# Antibody Fv binding to a Halobacteriales output domain

The target is a halobacterial output domain-containing protein from Halobacteriales.

Target sequence: MYEYELDDDEPPSEGIPMVVAAVEDCSLTEMTQLGKRIDPDALNRLLEEAPDDEMRVRFRYSGYGVSVTCDEVRVDEAPADFP

Starting Fv, numbered sequentially along each chain: VH: DVQLQESGPSLVKPSQTLSLTCSVTGDSITRRPWSWIRKFPGNRLEYMGFVLSTGHPFYNPSLKSRISITRDTSKNQYYLDLNSVTTEDTATYYCANRPLEYWGQGTLVTVSA VL: DIVLTQSPATLSVTPGNSVSLSCRASQSVYRYLHWYQQKSHESPRLLIKYADKLASGIPSRFSGSGSGTDFTLSINSVETEDFGMYFCQQSGLTHSTFGGGTKLEIK

The two are predicted to dock like this:
């Protein structure tokens, strides 16, 4: 489990690739674009309109389970072995 | 109330390492990402990299072999090291938060023999 | 790298007229496009974040629009204090990049 606290000005969709890249220990340019998995604008609007403890979105991204609220991004630390 | 200030040498010789410090007040460097940006003569801006609130750095691929961004959380400072500089690294260097809302005043670094 | 192409390179305008500045991305950046103003001897100042959100303390004559690859910064009724350089910046999808800038100057 890797947890990252989002700042008030930090949209969830920008945090997700950064956290996953940190877990992978890779560059952002090596990451699949988040938009291929989930619409980043829609994700941000959804979470912005709901209090953080009342809305949590989960999806797979880059081989990890991602769980996100307006306040944090969580990533499972034990990814499946991928090439 | 967030303030950033760059400090370091204004003149560096070719082949040496450029080392800069950003001192942050009004916020903790462990609560958000912090960036380095430079502006070349001729008004071209380059995003050099940033460090996450957790300490993990991300670098511009064009600088990856030469750049290091680190921090000292006890001093609330983060640092830029750029190795093997040439005259093409002459620029004004800025520190900023991410998403670049608060900027330091910038420091001109000249690389010259 | 995502390349941001700003046009025109220089825009001459008489104060009181309105202008639009263009930023075009080499691939979709969704709404992760921000606009900055930089005057001589100053640090950049954030004007517009996320395509169309006005930054704190920025006059309402500034506005932004667009998504995907084509973005516009509009200045209604340009004032003498608005002359300077304008840059776009993309964030959050790959490493961040800036456009080459548009110089807004008095005609």
């Amino acid at each position: 489990m890797y947890e990252y606290e989002l700042d008030d000005d930090e949209p969830p969709s920008e945090g997700i690739p950064m956290v996953v890249a940190a877990v992978e220990d890779c560059s952002l340019t090596e990451m699949t674009q988040l938009g291929k998995r989930i619409d980043p604008d829609a994700l941000n609007r959804l979470l912005e309109e709901a209090p953080d403890d009342e809305m949590r979105v989960r999806f797979r991204y880059s081989g990890y389970g991602v769980s996100v609220t307006c306040d944090e991004v969580r990533v499972d630390e034990a990814p499946a072995d991928f090439p | 109330d967030v303030q950033l200030q760059e400090s370091g040498p204004s003149l560096v010789k070719p082949s040496q390492t450029l080392s800069l410090t950003c001192s942050v007040t009004g916020d903790s460097i462990t609560r958000r990402p912090w960036s380095w940006i430079r502006k070349f003569p001729g008004n071209r801006l380059e995003y050099m990299g940033f460090v996450l609130s957790t300490g993990h750095p991300f670098y511009n691929p064009s600088l990856k072999s030469r750049i290091s961004i680190t921090r000292d959380t006890s001093k609330n400072q983060y640092y830029l090291d750029l190795n093997s500089v040439t005259t093409e690294d002459t620029a004004t260097y800025y520190c900023a938060n991410r998403p670049l809302e608060y900027w330091g005043q910038g420091t001109l670094v000249t690389v010259s023999a | 790298d995502i390349v941001l192409t700003q046009s025109p390179a220089t825009l001459s305008v008489t104060p009181g007229n309105s202008v639009s500045l263009s930023c075009r991305a080499s691939q979709s950046v969704y709404r992760y496009l921000h606009w900055y103003q930089q005057k001589s001897h100053e640090s950049p100042r954030l004007l517009i974040k996320y395509a169309d959100k006005l930054a704190s303390g920025i006059p309402s004559r500034f506005s932004g629009s667009g998504s995907g690859t084509d973005f516009t910064l509009s200045i209604n009724s340009v004032e003498t204090e608005d002359f300077g350089m304008y840059f776009c910046q993309q964030s959050g999808l790959t490493h961040s990049t800036f456009g080459g800038g548009t110089k807004l100057e008095i005609k």

All structures and binding effects described here are computed predictions, not measurements.

## Around target Tyr4, Met18 and Pro40

The first variant combines VH Pro33Met and Arg98Trp with VL Arg31Tyr and Tyr32Thr. VH Pro33 grazes target Tyr4 and Glu10, and VH Arg98 lies against target Met18. VL Arg31 rests on target Asp41, while VL Tyr32 hydrogen-bonds to target Ser13 and Asn44 and contacts Glu14 and Pro40.

The variant likely binds far more loosely than the starting design, which remains the baseline. No reliable pose emerges. Removing two arginines opposite an acidic surface may hurt, but the four effects cannot be separated.

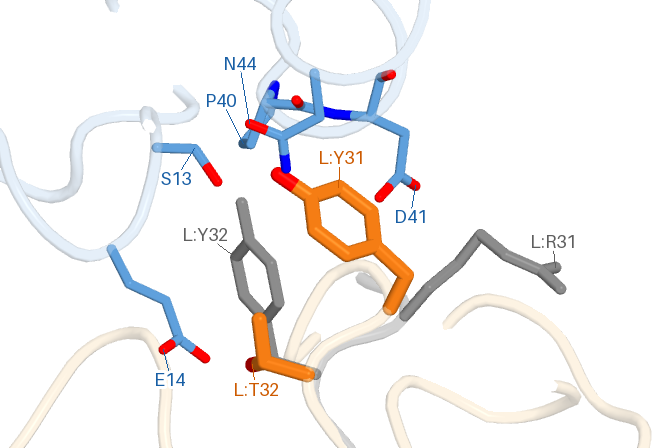
VL Tyr32Thr and Arg31Tyr are overlaid on the baseline pose near target Ser13, Asp41 and Asn44, with old side chains gray, new ones orange and target residues blue. Throughout, dashed lines are the polar contacts of just the one model drawn; only those that persist from model to model count as bonds in the text.

VH Ser53Val changes a CDR-H2 serine that only brushes target Tyr4. Relative to the baseline, it is predicted to strongly disfavor complex formation, and it is dropped. The model finds no convincing placement. So marginal a contact does not explain this; perhaps the loop cannot accommodate a branched, nonpolar side chain here.

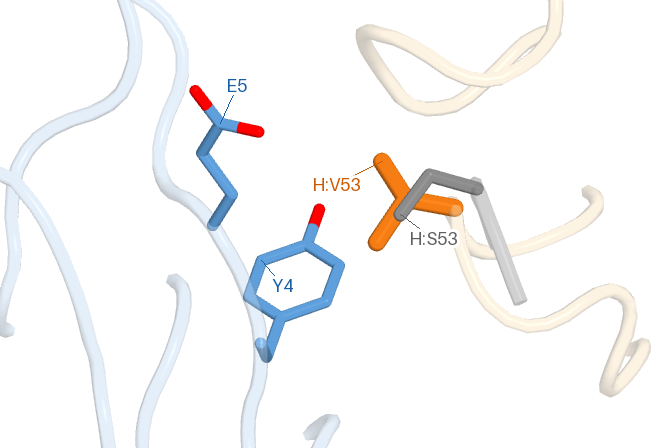
VH Ser53Val is overlaid on the baseline pose beside target Tyr4 and Glu5.

Next come VH Phe50Tyr, VH Phe58Gln and VL Tyr32Leu. Both phenylalanines cover target Met18 and Leu28, with VH Phe58 also reaching Ala21 and Ala22. VL Tyr32 still has its hydrogen bonds to target Ser13 and Asn44.

Predicted affinity worsens, and the baseline stands. VH Tyr50 keeps the old packing, and VL Leu32 makes only glancing contacts. VH Gln58 hydrogen-bonds to the backbone of target Cys26 and Leu28 but leaves Met18 and both alanines. Uncovering that hydrophobic patch is one plausible cost.

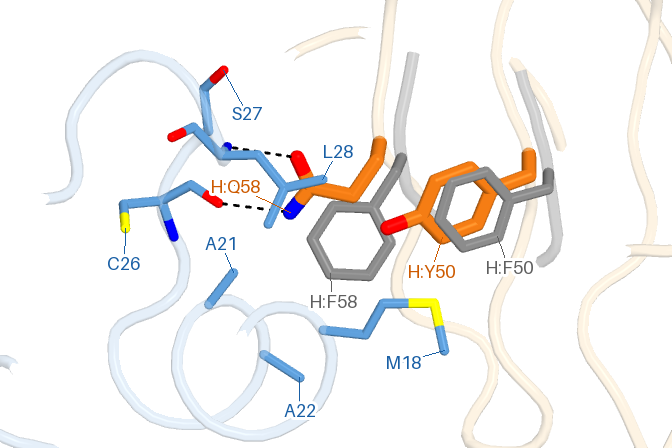
VH Phe58Gln and Phe50Tyr appear with target Met18, Ala21, Ala22, Cys26 and Leu28.

## CDR-H3 and the VL loops

VH Pro99Gln replaces a CDR-H3 residue with no consistent target contact. With this mutation, the modelled complex appears more stable, and it becomes the baseline. VH Gln99 hydrogen-bonds to the backbone of target Asp9, and neighboring VH Arg98 gains a salt bridge to target Glu10. Proline has no hydrogen-bond donor, so glutamine probably suits this acceptor-rich loop better.

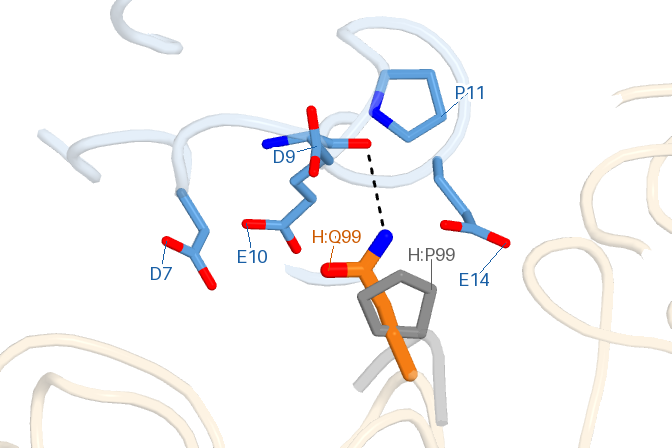
VH Pro99Gln is shown with target Asp7, Asp9, Glu10, Pro11 and Glu14.

The following variant makes VL Tyr32Leu, Gly92Asp, Thr94Gly and His95Tyr. VL Tyr32 hydrogen-bonds to target Ser13, and VL His95 rests on target Thr29. VL Gly92 skims target Glu14 and Pro17, as VL Thr94 does target Leu28 and Thr29.

The expected consequence is stronger binding, and all four carry forward. VL Leu32 sits against target Pro40, VL Asp92 hydrogen-bonds to target Gln33, and VL Tyr95 covers both target Leu28 and Thr29. VL Gly94 remains peripheral. The added polar contact and broader packing may both help, though no mutation can be credited individually. Since VL Tyr32Leu also occurs in the earlier, weaker variant, its effect may depend on its partners.

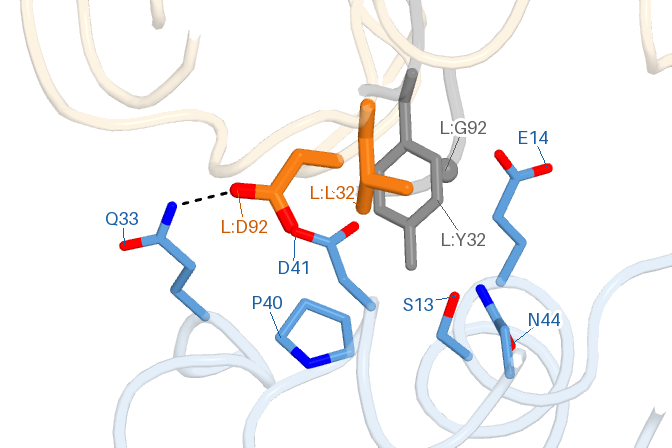
VL Tyr32Leu and Gly92Asp appear with target Ser13, Glu14, Gln33 and Pro40.

VL Tyr30Ile and Leu32Phe both alter CDR-L1 residues touching target Pro40. VL Tyr30 also contacts target Gln33 and Gly35 and hydrogen-bonds to the Gly35 backbone.

This binder is likely looser than the baseline and is set aside. Both new side chains reach only target Pro40, and VL Gln27 and Asp92 lose contacts with target Gln33. Isoleucine lacks tyrosine's reach and hydroxyl, which probably loosens this edge, although the phenylalanine may contribute.

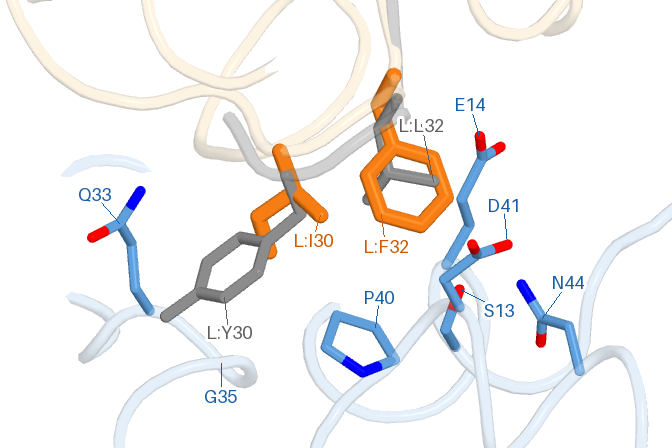
VL Tyr30Ile and Leu32Phe are shown near target Gln33, Gly35 and Pro40.

## VH along the acidic loop and adjoining helix

VH Arg31Lys, Phe58Tyr and Arg98Thr come together with VL Tyr95Lys. VH Arg31 forms salt bridges with target Asp7 and Asp8, while VH Arg98 pairs with target Glu14 and lies against Met18. VH Phe58 covers target Met18, Ala21, Ala22 and Leu28, and VL Tyr95 covers target Leu28 and Thr29.

Against the baseline, this set seems to strongly disfavor the modelled complex and is discarded. Its pose is too uncertain to interpret. Threonine cannot form a salt bridge and lysine is a poor partner for leucine, so several losses may add up.

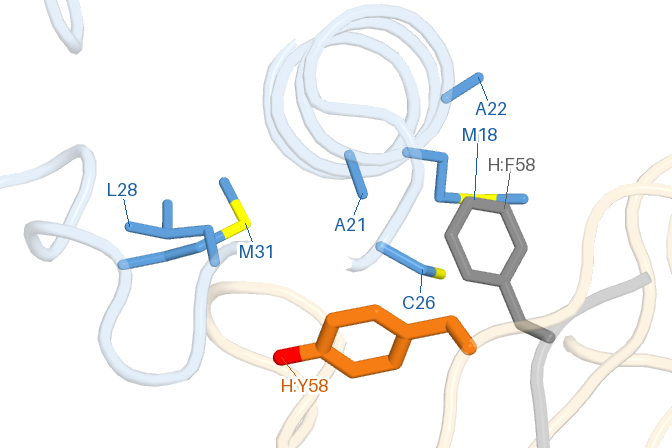
VH Phe58Tyr appears with target Met18, Ala21, Ala22 and Leu28.

VH Pro33Asn changes a CDR-H1 proline resting on target Glu10. Predicted affinity is roughly maintained, so the baseline stays. VH Asn33 hydrogen-bonds to target Tyr4 and Glu10, and VH Arg98 pairs with Glu10 again. However, VH Arg31 and Arg32 lose their salt bridges to target Asp7, suggesting that gains and losses cancel.

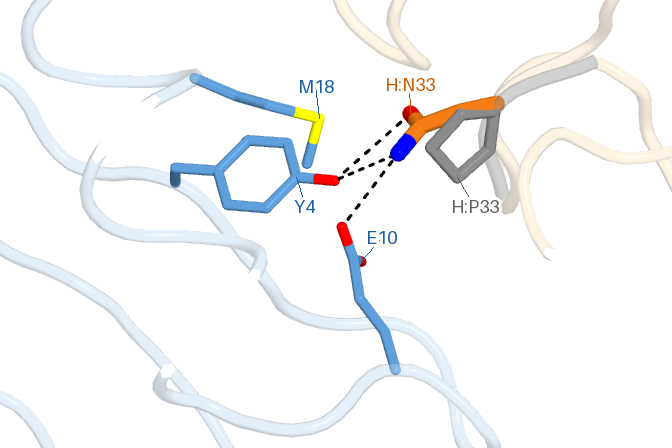
VH Pro33Asn is shown with target Tyr4, Glu10 and Met18.

VH Pro33Asn then returns alongside VH Glu101Ser and VL Leu93Val. The proline touches target Glu10, VH Glu101 sits near the like-charged target Asp9, and VL Leu93 contacts target Gln33.

Carrying these three, the complex is predicted to be more stable, and it takes over as baseline. VH Asn33 makes the same hydrogen bonds as before, VL Val93 keeps the contact with target Gln33, and VH Ser101 just grazes target Asp9. Because the asparagine alone makes little difference, relief of charge repulsion is the likeliest explanation, though the serine is never tested alone.

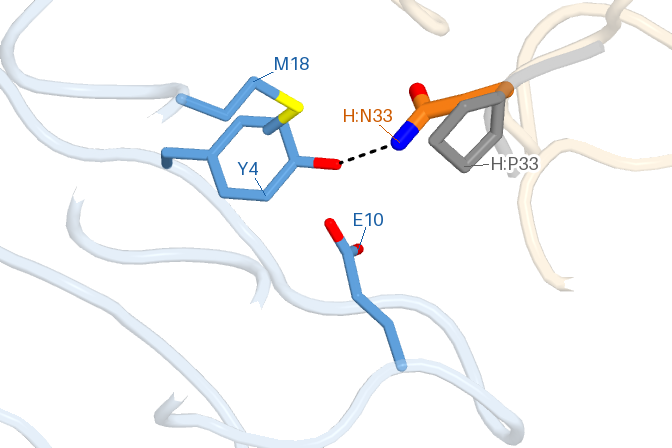
VH Pro33Asn appears among target Tyr4, Glu10 and Met18.

## VL beside target Asp41 and Glu48

VH Leu52Ile is paired with VL Tyr50Arg. The leucine lies against target Met18, while the tyrosine contacts target Pro11 and hydrogen-bonds to Glu14.

The predicted result is strengthened binding, and both mutations join the baseline. VH Ile52 preserves the packing. VL Arg50 forms a salt bridge with target Glu48, taking over from VL Lys53, and VH Gln99 picks up a hydrogen bond to target Glu14. Arginine plausibly suits these acidic surroundings, but the gain belongs to the pair.

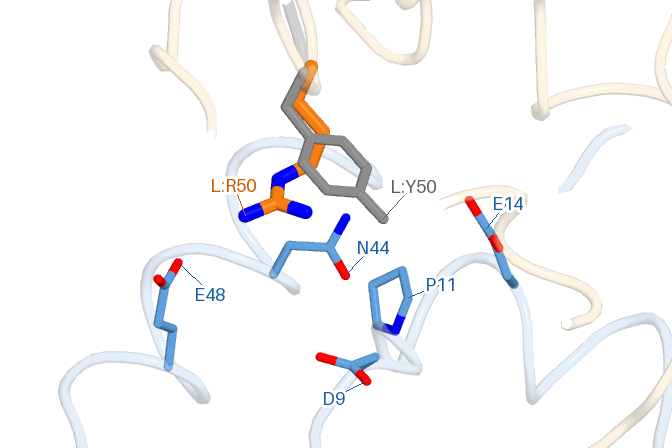
VL Tyr50Arg is shown with target Pro11, Glu14 and Glu48.

VL Arg31Asn replaces an arginine that rests on target Asp41 and hydrogen-bonds to it through its own backbone. The binder is likely on par with the baseline, which keeps the arginine. VL Asn31 also contacts and hydrogen-bonds to target Asp41, so positive charge seems dispensable here.

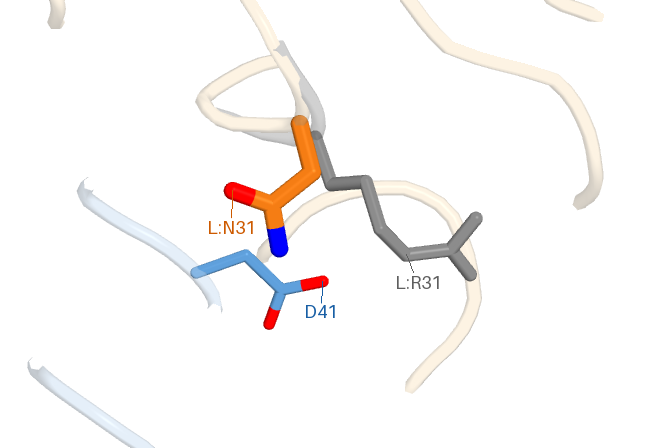
VL Arg31Asn is shown beside target Asp41.

## The hydrophobic patch and its polar rim

Another variant combines VH Arg31Tyr, VH Phe58Leu and VL Tyr95Arg. VH Arg31 now only brushes target Asp7. VH Phe58 covers target Met18, Ala21 and Ala22, and VL Tyr95 covers target Leu28 and Thr29.

The trio is predicted to make complex formation far less favorable and is not kept. VH Tyr31 finds no lasting partner, VH Leu58 trades target Ala22 for Leu28, and VL Arg95 hardly engages. VH Arg32 and Gln99 also lose contacts with target Asp9. Losing both aromatic rings over the hydrophobic patch is a plausible cause.

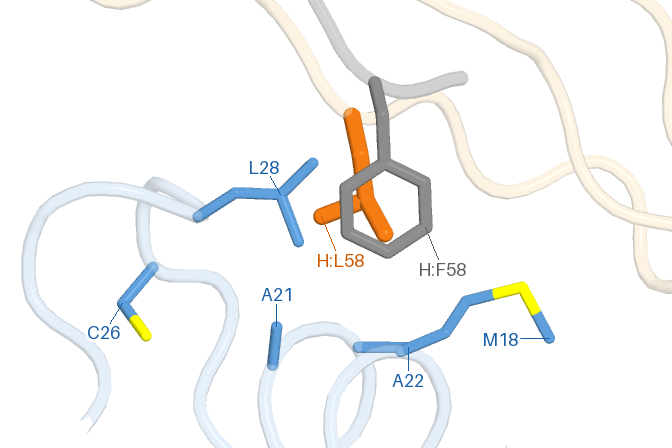
VH Phe58Leu appears with target Met18, Ala21, Ala22 and Leu28.

VH Arg32Ile accompanies VL Leu32Ala, Arg50Phe and Gly94Ala. VH Arg32 forms salt bridges with target Asp7 and Asp9, as VL Arg50 does with target Glu48. VL Leu32 touches target Pro40, and VL Gly94 skims target Leu28 and Thr29.

Computed affinity worsens sharply, leaving the baseline unchanged. VH Ile32 merely rests on target Asp7, VL Phe50 turns to target Pro11, and VL Ala32 loses contact. VL Ala94 reaches target Pro17. The lost salt bridges probably matter, and new ones from VL Arg31 and Lys53 to target Asp41 do not appear to compensate.

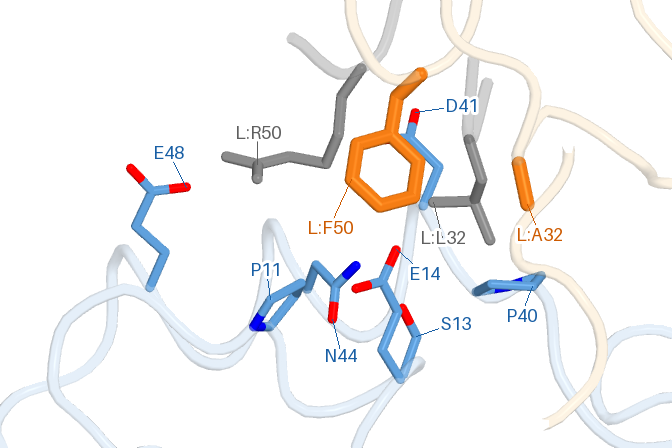
VL Arg50Phe and Leu32Ala are shown with target Pro11, Pro40 and Glu48.

VH Ile52Gln, Ser53Asp and Phe58Ile are tested with VL Arg31Phe. VH Ile52 and Phe58 share target Met18, with the ring also covering Ala21 and Ala22. VH Ser53 grazes target Tyr4, and VL Arg31 contacts target Asp41.

With these mutations, the modelled complex appears far less stable, and none is retained. No dependable pose is found. Poorer coverage of target Met18 could be responsible, as could replacing VH Ser53, which is already sensitive to valine.

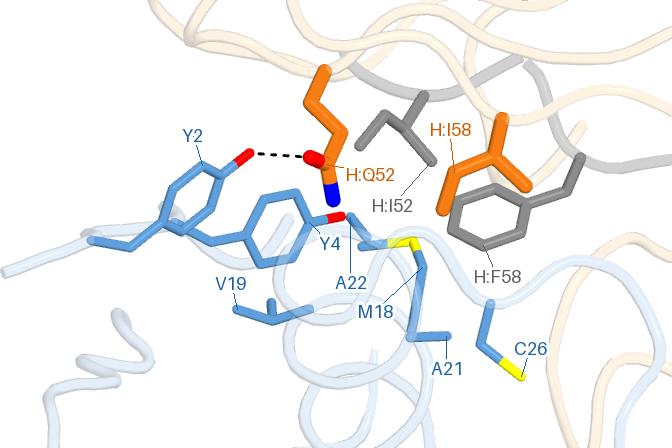
VH Phe58Ile and Ile52Gln appear with target Tyr4, Met18, Ala21 and Ala22.

Next are VH Arg32Glu, Ile52Phe and Tyr102Leu with VL Tyr95Ser. VH Arg32 pairs with target Asp7 and Asp9, VH Ile52 contacts target Met18, and VH Tyr102 brushes target Asp9. VL Tyr95 lies over target Leu28 and Thr29.

The expected consequence is greatly weakened binding, so the baseline holds. The model cannot settle on a pose. A glutamate facing two aspartates should be repelled, though the other mutations may share the blame.

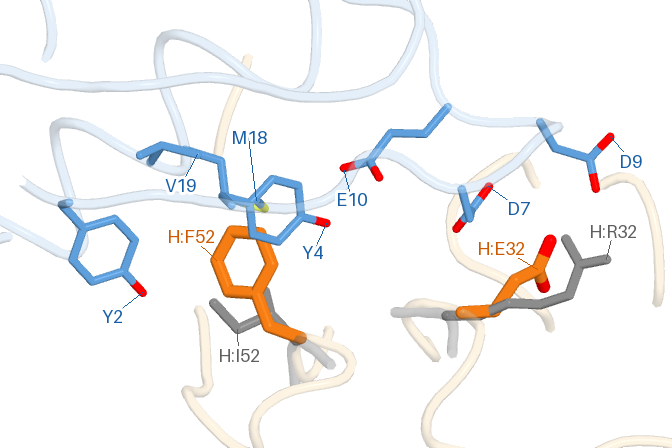
VH Ile52Phe and Arg32Glu are overlaid on the baseline pose near target Asp7, Asp9 and Met18.

VL Asp92His replaces the aspartate that touches and hydrogen-bonds to target Gln33. This binder is likely looser than the baseline and is dropped. VL His92 only skims target Gln33, Leu34, Gly35 and Pro40, and VL Ser28 loses its backbone hydrogen bond to Gln33. The compact carboxylate seems the better partner for this amide.

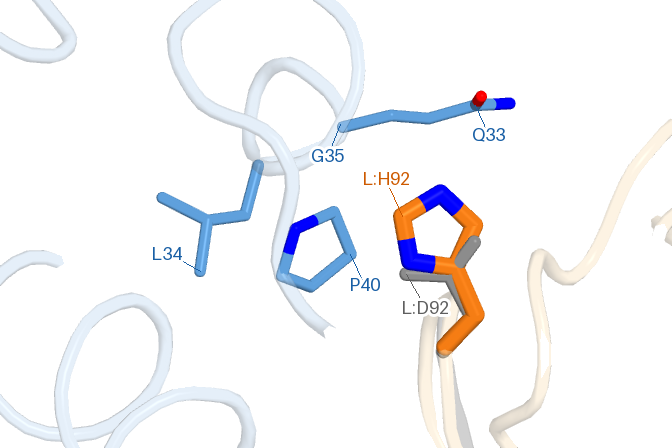
VL Asp92His is shown with target Gln33, Leu34, Gly35 and Pro40.

## The whole interface

The best design carries VH Pro33Asn, Leu52Ile, Pro99Gln and Glu101Ser, plus VL Tyr32Leu, Tyr50Arg, Gly92Asp, Leu93Val, Thr94Gly and His95Tyr. It is predicted to bind far better than the starting Fv, with a confidently modelled interface.

Its sequence: VH: DVQLQESGPSLVKPSQTLSLTCSVTGDSITRRNWSWIRKFPGNRLEYMGFVISTGHPFYNPSLKSRISITRDTSKNQYYLDLNSVTTEDTATYYCANRQLSYWGQGTLVTVSA VL: DIVLTQSPATLSVTPGNSVSLSCRASQSVYRLLHWYQQKSHESPRLLIKRADKLASGIPSRFSGSGSGTDFTLSINSVETEDFGMYFCQQSDVGYSTFGGGTKLEIK

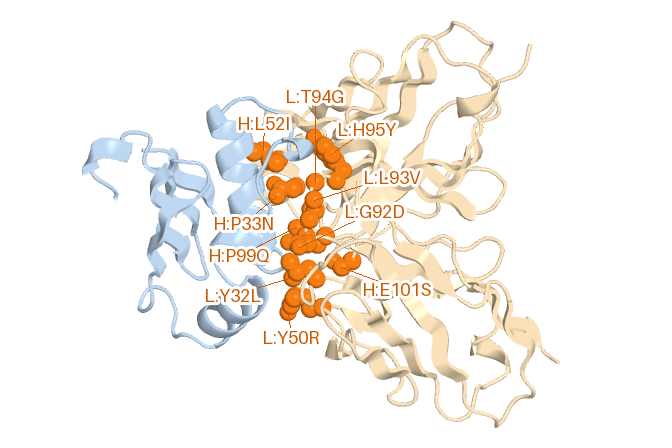
The final complex shows the target in pale blue, the binder in pale orange and the side chains that differ from the start as orange spheres.

The predictions favor positive charges and hydrogen-bond donors opposite the target's acidic residues. VH Arg32 meets target Asp7 and Asp9, VH Arg98 and Gln99 engage target Glu10 and Glu14, and VL Arg50 reaches target Glu48. At VH 101, a small neutral residue appears preferable to an acid.

Over target Met18, Ala21, Ala22, Leu28 and Thr29, they favor hydrophobic side chains: VH Phe50, Ile52 and Phe58, and VL Tyr95. Every variant replacing VH Phe58 or VL Tyr95 fares worse, although each includes other mutations. Along target Gln33 to Pro40, they favor hydrogen bonds from VL Asp92 and Tyr30, with VL Leu32 against the proline.

The changes to avoid, by these predictions, are acids near target Asp7 and Asp9, loss of the salt-bridging arginines, and polar replacements over the hydrophobic patch. VH Ser53 is also best left alone, despite how little of the target it touches.